# Tuning an antibody Fv against a transcriptional regulator

Our target was a transcriptional regulator from Planctomycetia.

Target sequence, its residues named without a prefix: MALTREFIETIKDRADKSPAFRIGLLQEAATAFVTGEPELGRILLRDFVKCTIGFEKLANELGAKSPSVKRMLSAKGNPSSNNLAAIIDILQKQEGVTLDVVTQGKPKPKRSLEKV

Starting Fv, numbered sequentially along the heavy (H:) and light (L:) chains: VH: QVQLVQSGAEVQKPGASVKVSCKASGYPRNLYEVNWVRQATGQGLEWMGWMLMFVDDTGYAQKFQGRVTLTRNTSISTAYMELTSLRSEDTAVYYCATGPLFPSLVPGPFEYWGQGTLVTVSS VL: DIQLTQSPSSLSASVGDSVTITCRASQGIKSFLAWYQQRPGKVPEVLIYAASNLQSGVPSRFSGSGSGTDFTLTISSLQPEDVATYYCQKYGGDVKTFGQGTRLEIK

Predicted structure:
């Protein structure tokens, strides 16, 4: 308890001082979802929330209870796509950014249907 | 398992610059912080700065502000430390060291260290 | 910047002894203190983090205590392989700082 609180306060200090750190963390969370690593994505969102607006304010924005939002973003959480989308939308608006998905230049497998 | 491999020893003249690389393997994604620490022969450890790998964010020790620049190339998981306006007192072994940011984002000690890069500054 | 002062600067002890190294911070640093061992010719390795937590794989004869400004590393039942220089480090926040080091030799 006390050890965790001390360390969260230190990470919160970094987040308060660095918009790049906050935005980067949000980007990494979103990336985890689109790359098929949803547990990592939820954990990164949870940590982002702990270090920024907190679960009380996020839950209020969602019209939900704080324990429910904490549970959604736990390692074993299973938020609906609507809830997850709403959470990410709130957080990116709080940071004043819009997240865009880009593709990386990798060779793609050829698709036979492209010849039809 | 995390490993850090640094570039080889350098010999430089006063007034020149040096750039040391640190390639990391074993980290999932770029969720770690690279720190640079130097140690002159028979002397203590001296922290120089940190670089986040997943964003372009850095912090520098006041002693080195203006002379050290930390950069990264995330596609090859490599961090770089460049020290300019070299003097004889910059002769030291330069280490990269990392602590994890995941899963808790809790600041941690320097858990993994590179093998060190000897930089010699002599006329 | 916060300064860390280690004491003593060096010490000599026998196998089986218990030794204590202290680290004093110029300002409070809560529990954001680590201890490192650097054996001759080797890279530093972390022993203790968060003032008192033993790093995985480190023998239980190493222990750390303290908070705020005063910290202690204790090595009980000293072994020959414990010949090293020991460093404390403040690692919280944006600025990291090492103590000047303590050289331990075995008689």
């Amino acid at each position: 308890m006390a050890l965790t609180r001390e360390f969260i306060e230190t990470i919160k200090d970094r987040a308060d001082k660095s918009p790049a750190f906050r935005i980067g963390l949000l980007q990494e969370a979103a990336t985890a979802f689109v790359t098929g690593e949803p547990e990592l994505g939820r954990i990164l969102l949870r940590d982002f929330v702990k270090c920024t607006i907190g679960f009380e304010k996020l839950a209020n924005e969602l019209g939900a209870k704080s324990p429910s939002v904490k549970r959604m973003l736990s390692a074993k959480g299973n938020p609906s796509s609507n809830n997850l989308a709403a959470i990410i939308d709130i957080l990116q608006k709080q940071e004043g950014v819009t997240l865009d998905v880009v593709t990386q230049g990798k060779p793609k497998p050829k698709r036979s249907l492209e010849k039809v | 398992q995390v490993q850090l491999v640094q570039s080889g020893a350098e010999v430089q003249k006063p007034g020149a610059s040096v750039k040391v690389s640190c390639k990391a393997s074993g980290y999932p994604r770029n969720l770690y912080e690279v720190n640079w620490v130097r140690q002159a022969t028979g002397q203590g450890l001296e922290w120089m700065g940190w670089m986040l790998m997943f964003v372009d964010d850095t912090g520098y020790a006041q002693k080195f502000q203006g002379r050290v620049t930390l950069t990264r190339n995330t596609s090859i998981s490599t961090a770089y430390m460049e020290l300019t306006s070299l003097r004889s007192e910059d002769t030291a072994v330069y280490y990269c060291a990392t602590g994890p940011l995941f899963p808790s984002l809790v600041p941690g000690p320097f858990e993994y260290w590179g093998q060190g890069t000897l930089v010699t500054v002599s006329s | 910047d916060i300064q860390l002062t280690q004491s003593p600067s060096s010490l000599s002890a026998s196998v089986g002894d218990s030794v204590t190294i202290t680290c004093r911070a110029s300002q409070g640093i809560k529990s954001f203190l680590a201890w490192y061992q650097q054996r001759p010719g080797k890279v530093p390795e972390v022993l203790i983090y968060a003032a008192s937590n033993l790093q995985s794989g480190v023998p239980s004869r190493f222990s750390g205590s303290g908070s705020g400004t005063d910290f202690t590393l204790t090595i009980s039942s000293l072994q020959p392989e414990d010949v090293a220089t020991y460093y404390c480090q403040k690692y919280g926040g944006d600025v990291k700082t090492f103590g000047q080091g303590t050289r331990l030799e075995i008689k």

Every structure and outcome here was predicted by computer, and none was checked by experiment.

## 1. L:S31F

We began with L:S31F, an aromatic ring in CDR-L1. The starting design had no reliable placement on the target, so the serine's partners were unknown. For this change, the predicted binding verdict was neutral, and the starting design remained our incumbent.

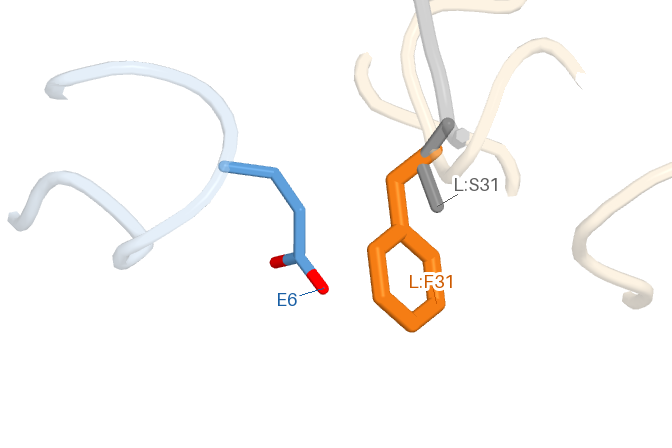
Here is L:S31F near target E6, with the old side chain gray, the new one orange and target residues blue. Throughout, dashed lines are the polar contacts of just the one model drawn; only those that persist from model to model count as bonds in the text.

## 2. L:K30Y and L:N53W

Next came L:K30Y in CDR-L1 and L:N53W in CDR-L2, replacing polar residues whose contacts were also unknown. All told, this mutant was predicted to bind much as before. The added rings brought no settled pose and were dropped.

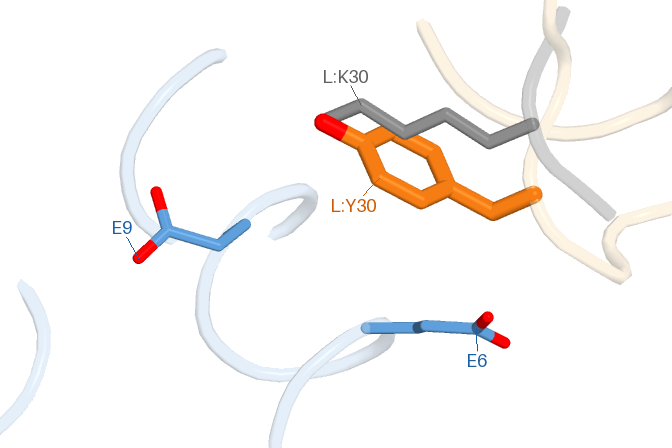
L:K30Y is shown with target E6 and E9.

## 3. H:L31H and H:V55F

On the heavy chain, still without known contacts, H:L31H made CDR-H1 more polar and H:V55F enlarged a CDR-H2 side chain. With these changes, predicted affinity fell. Lacking a trustworthy structure, we could not say why.

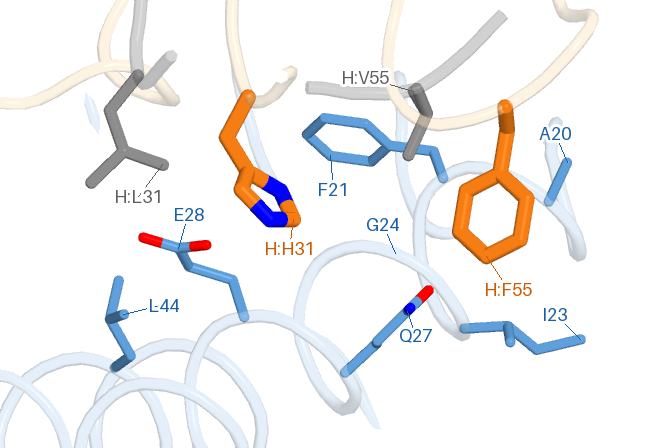
H:L31H and H:V55F appear with target residues including A20, F21, E28 and L44.

## 4. H:R29K

H:R29K kept the positive charge of a CDR-H1 arginine whose partners were unresolved. The change seemed to hurt modelled binding. Arginine's broader hydrogen-bonding group may have mattered, but neither pose was dependable enough to tell.

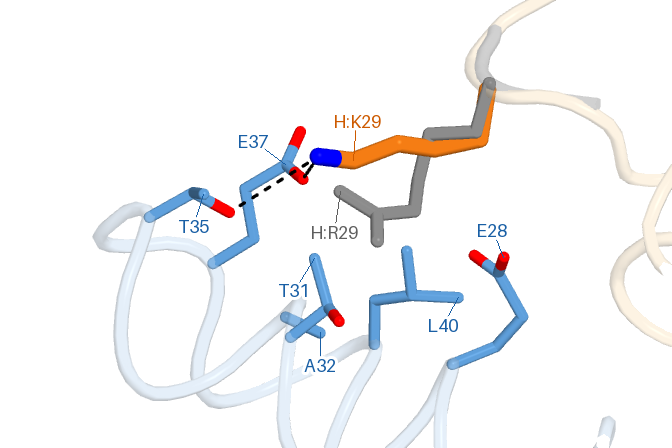
H:R29K is drawn with target residues including E28, E37 and L40.

## 5. H:S104D

H:S104D put an acid into CDR-H3, replacing a serine with no established contacts. By prediction, it likely made a tighter binder, and this mutant became the incumbent. Now we had a credible pose, with the aspartate just grazing target I11 and D47. Such faint contacts, one with another acid, did not explain the gain.

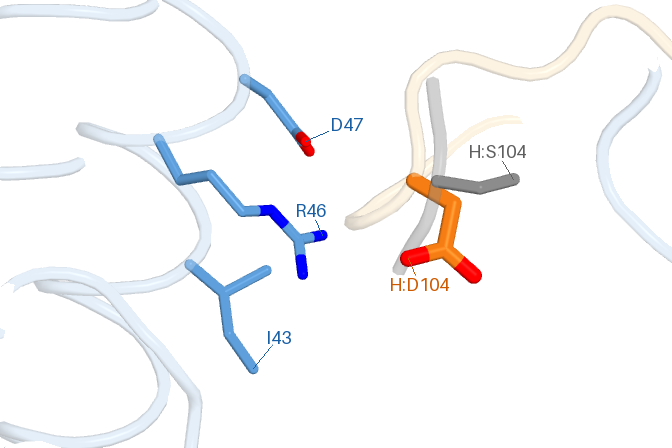
H:S104D is shown with target I43, R46 and D47.

## 6. H:L105R

Next door, H:L105R replaced a leucine that rested against target I11, L25 and D47. Here the predicted verdict was unfavorable, and the pose became uncertain. You might have expected arginine to pair with D47, but placing a charge beside I11 and L25 probably cost more than any pairing returned.

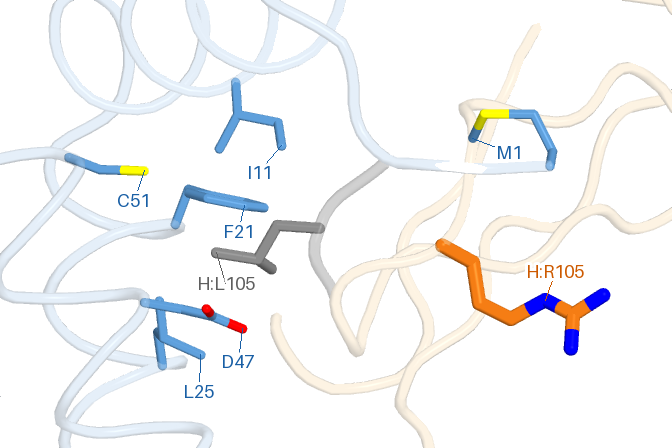
H:L105R is overlaid on the earlier pose, near target I11, L25 and D47.

## 7. H:V55W and H:L105Y

H:L105Y replaced that same leucine, while H:V55W enlarged a valine lying against target A20. All told, this mutant was predicted to bind far more weakly, with no reliable placement. The larger rings may have crowded the interface, though we could not blame either alone.

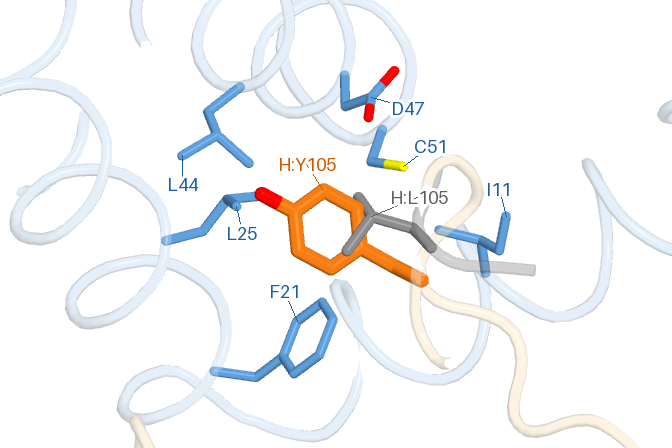
H:L105Y is superimposed on the earlier pose, among target I11, F21, L25 and D47.

## 8. H:F54E, L:K30R and L:S31E

H:F54E removed a CDR-H2 ring nestled against target F21, G24 and E28. Alongside it, L:K30R replaced a lysine that skimmed target E6, and L:S31E a serine hydrogen-bonded to E6. With these changes, computed affinity fell sharply, and no clear pose remained. Plausibly, the new acids were repelled by E28 and E6, compounding the loss of aromatic packing.

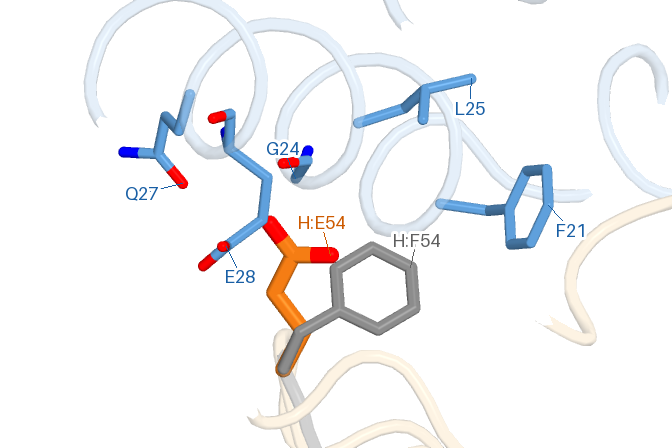
H:F54E is laid onto the earlier pose, beside target F21, G24, L25 and E28.

## 9. H:G99Q, L:N53T and L:Y91F

H:G99Q in CDR-H3 and L:N53T in CDR-L2 altered residues with no consistent target contact. L:Y91F, in CDR-L3, trimmed the hydroxyl from a tyrosine that brushed target F7. Together, the changes seemed to help predicted binding greatly, and all three entered the incumbent.

None of the new residues held a steady contact. Elsewhere, H:R29 gained packing against target A32, H:W50 against R14 and H:F54 against L25, while H:V106 lost its packing with F7. The benefit was perhaps indirect, through loop shape, and no single change could claim it.

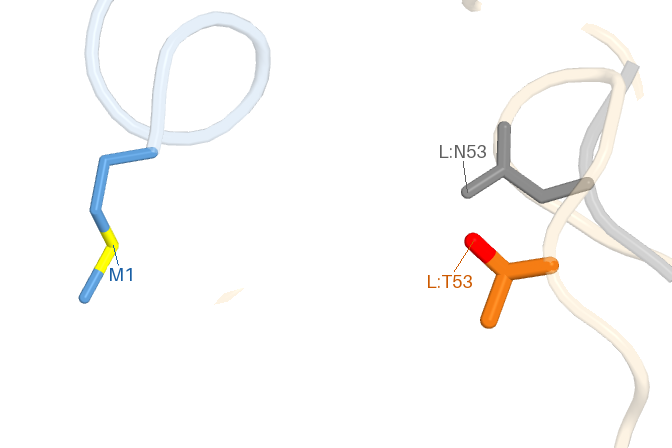
L:N53T is shown with target M1.

## 10. H:F110G

H:F110G removed a ring at the base of CDR-H3 that had no lasting contact with the target. It likely made a tighter binder, according to the prediction, and was carried forward.

The glycine only grazed target M1, but the pose shifted. H:L52 settled against target R14, H:F102 against I11 and H:P103 against L3, while packing was lost between H:W50 and R14, H:F54 and E28, and H:V55 and A20. Less bulk or more flexibility may have let the loop reseat.

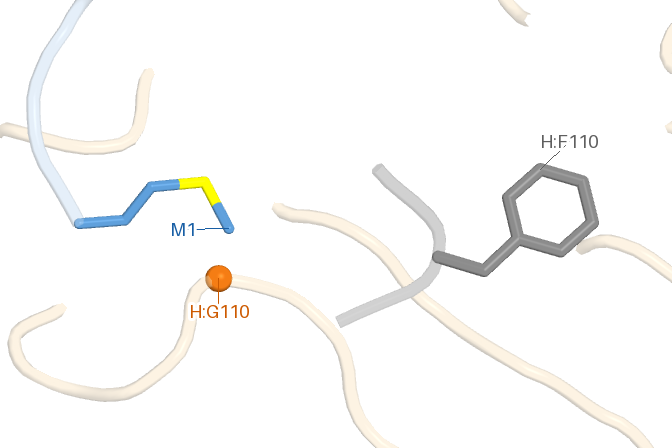
H:F110G appears near target M1, with the old binder laid onto the new pose.

## 11. H:F102S and L:T53A

H:F102S took away the CDR-H3 ring pressed against target I11, L25 and D47, and L:T53A shortened a residue resting on T4. For this pair, the predicted verdict was unfavorable. The serine hydrogen-bonded to D47 and the alanine still met T4, while several other contacts rearranged. Probably a hydrogen bond was poor compensation for the ring's packing, though the changes were not separated.

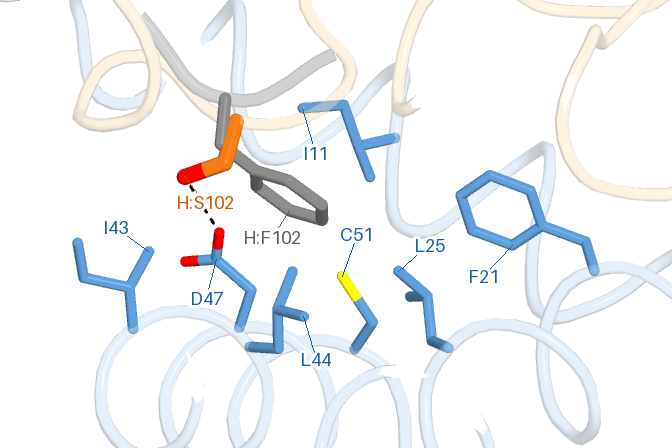
H:F102S is drawn with target residues including I11, L25, D47 and C51.

## 12. H:G108D and L:F91Y

H:G108D replaced a CDR-H3 glycine whose backbone hydrogen-bonded to that of target M1. L:F91Y restored the hydroxyl on a ring leaning against T10. All told, the mutant was modelled to bind about as well, and the incumbent stayed.

The aspartate let go of M1, the tyrosine merely skimmed T10, and other light-chain contacts faded. New packing by H:F102 against target F21 and C51, and by H:D104 against I43, may have compensated.

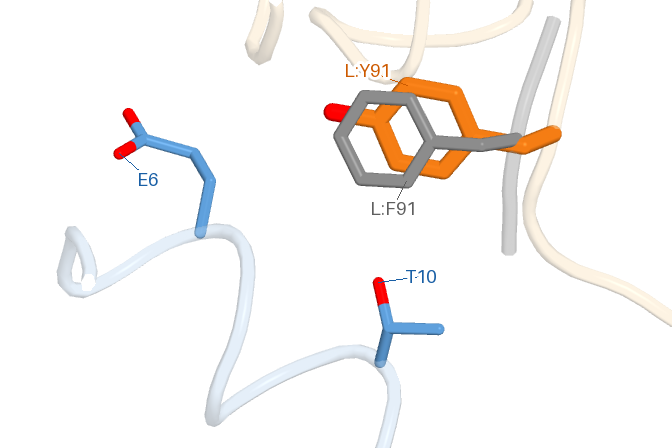
L:F91Y is shown with target E6 and T10.

## 13. H:G108D

Then H:G108D came alone, again replacing the glycine bonded to target M1. Predicted affinity stayed roughly where it was. The backbone bond disappeared while H:F102 gained packing with target F21, suggesting that this hold on the chain's end was replaceable. Set beside the previous mutant, it also suggested that the hydroxyl at L:91 mattered little here.

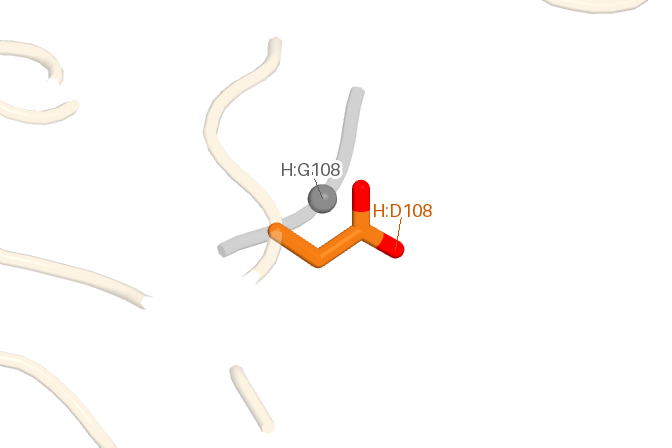
H:G108D is shown with no target residue close enough to draw.

## 14. H:D104S

H:D104S restored the original serine. By now, the aspartate formed a salt bridge with target R46 but also sat near the like-charged D47. The change seemed to do little to predicted binding, so the aspartate stayed. Serine lightly touched I43, R46 and D47. Perhaps attraction and repulsion had roughly cancelled, and the aspartate's earlier benefit depended on its earlier surroundings.

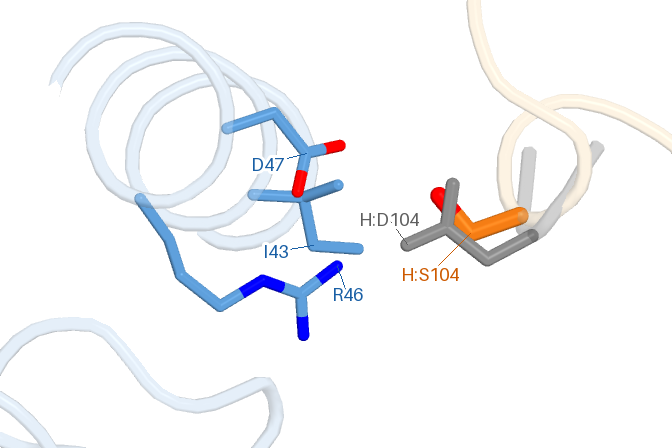
H:D104S appears with target I43, R46 and D47.

## 15. H:W50E, H:V55Y and L:A50R

In CDR-H2, H:W50E replaced a tryptophan grazing target R14, and H:V55Y a valine brushing A20, F21 and G24. In CDR-L2, L:A50R replaced an alanine tucked against T4 and E6. By prediction, these likely made a far looser binder than the incumbent.

The glutamate hardly reached R14, the tyrosine lay against A20 and F21, and the arginine met F7 and formed a salt bridge with E9. But the pose moved, costing L:S31 and L:F32 their packing with E6, and H:G108 its bond to M1. One possibility was that arginine needed more room than the alanine's site offered.

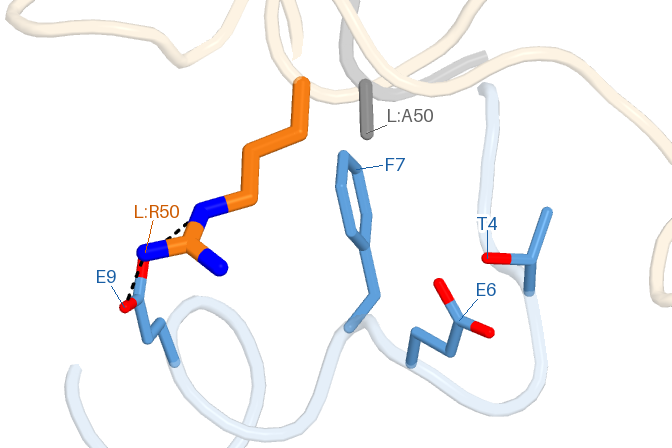
L:A50R is drawn with target T4, E6, F7 and E9.

## 16. H:E33R

H:E33R reversed the charge of a CDR-H1 glutamate salt-bridged to target R14. The predicted binding verdict was neutral, and the glutamate was kept. The arginine only skimmed F7 and I11, but R14 found a new salt bridge with H:D57, gained packing from H:W50 and no longer sat near the positive L:K96. That exchange of partners probably absorbed the loss.

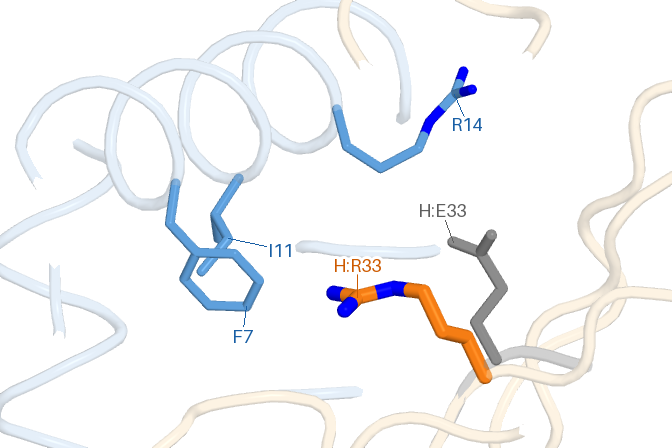
H:E33R is shown with target F7, I11 and R14.

## 17. H:D57E and L:F32Y

H:D57E lengthened a CDR-H2 acid that scarcely reached target S18. L:F32Y added a hydroxyl to a CDR-L1 ring lying across E6, E9 and T10. All told, this mutant was predicted to bind more strongly, and it became the incumbent.

The glutamate hydrogen-bonded to S18, and the tyrosine to E9 while staying against E6 and T10. H:F102 also gained packing with C51. Both changes plausibly extended a side chain just far enough to reach a polar partner, although we could not divide the credit.

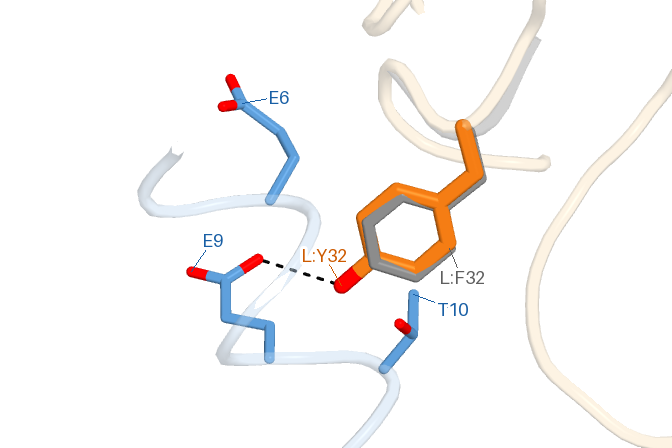
L:F32Y appears with target E6, E9 and T10.

## What the predictions favored

That last mutant was the best overall, carrying H:D57E, H:G99Q, H:S104D, H:F110G, L:F32Y, L:N53T and L:Y91F. It was predicted to bind far better than the start, through a confidently modelled interface.

Final sequence: VH: QVQLVQSGAEVQKPGASVKVSCKASGYPRNLYEVNWVRQATGQGLEWMGWMLMFVDETGYAQKFQGRVTLTRNTSISTAYMELTSLRSEDTAVYYCATQPLFPDLVPGPGEYWGQGTLVTVSS VL: DIQLTQSPSSLSASVGDSVTITCRASQGIKSYLAWYQQRPGKVPEVLIYAASTLQSGVPSRFSGSGSGTDFTLTISSLQPEDVATYYCQKFGGDVKTFGQGTRLEIK

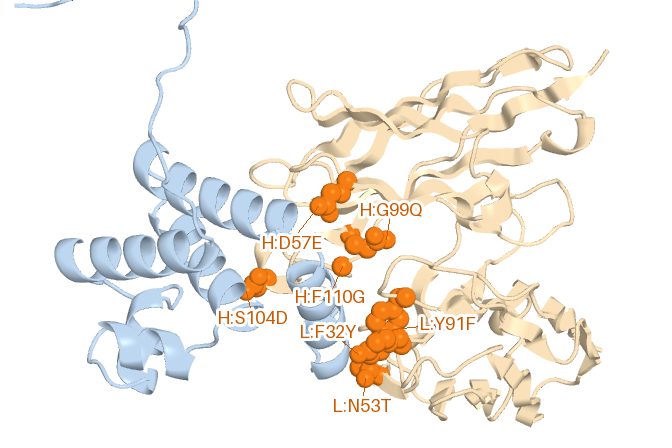
The whole final complex shows the target pale blue and the binder pale orange, with side chains that differ from the start as orange spheres.

So what did this target want? The predictions favored a hydrophobic center, with H:F102 against target I11, L25, D47 and C51, H:F54 against F21, G24 and L25, and H:L52 and H:L101 also meeting F21. H:P103 covered L3 and F7, and H:L31 lay against E28 and L44.

Around that center, they favored polar groups with the reach to pair: H:R29 with target E28 and E37, H:E57 with S18, and L:Y32 with E9. The charges at H:33 and H:104 proved negotiable. Small residues suited H:110 and possibly L:50.

The predictions went against arginine at H:105 and lysine at H:29. On the less certain evidence of combined changes, they also disfavored replacing the central rings with polar residues, putting aromatics at H:55, and adding acids beside target E6 or E28. New hydrogen bonds seemed to pay best when the existing packing survived.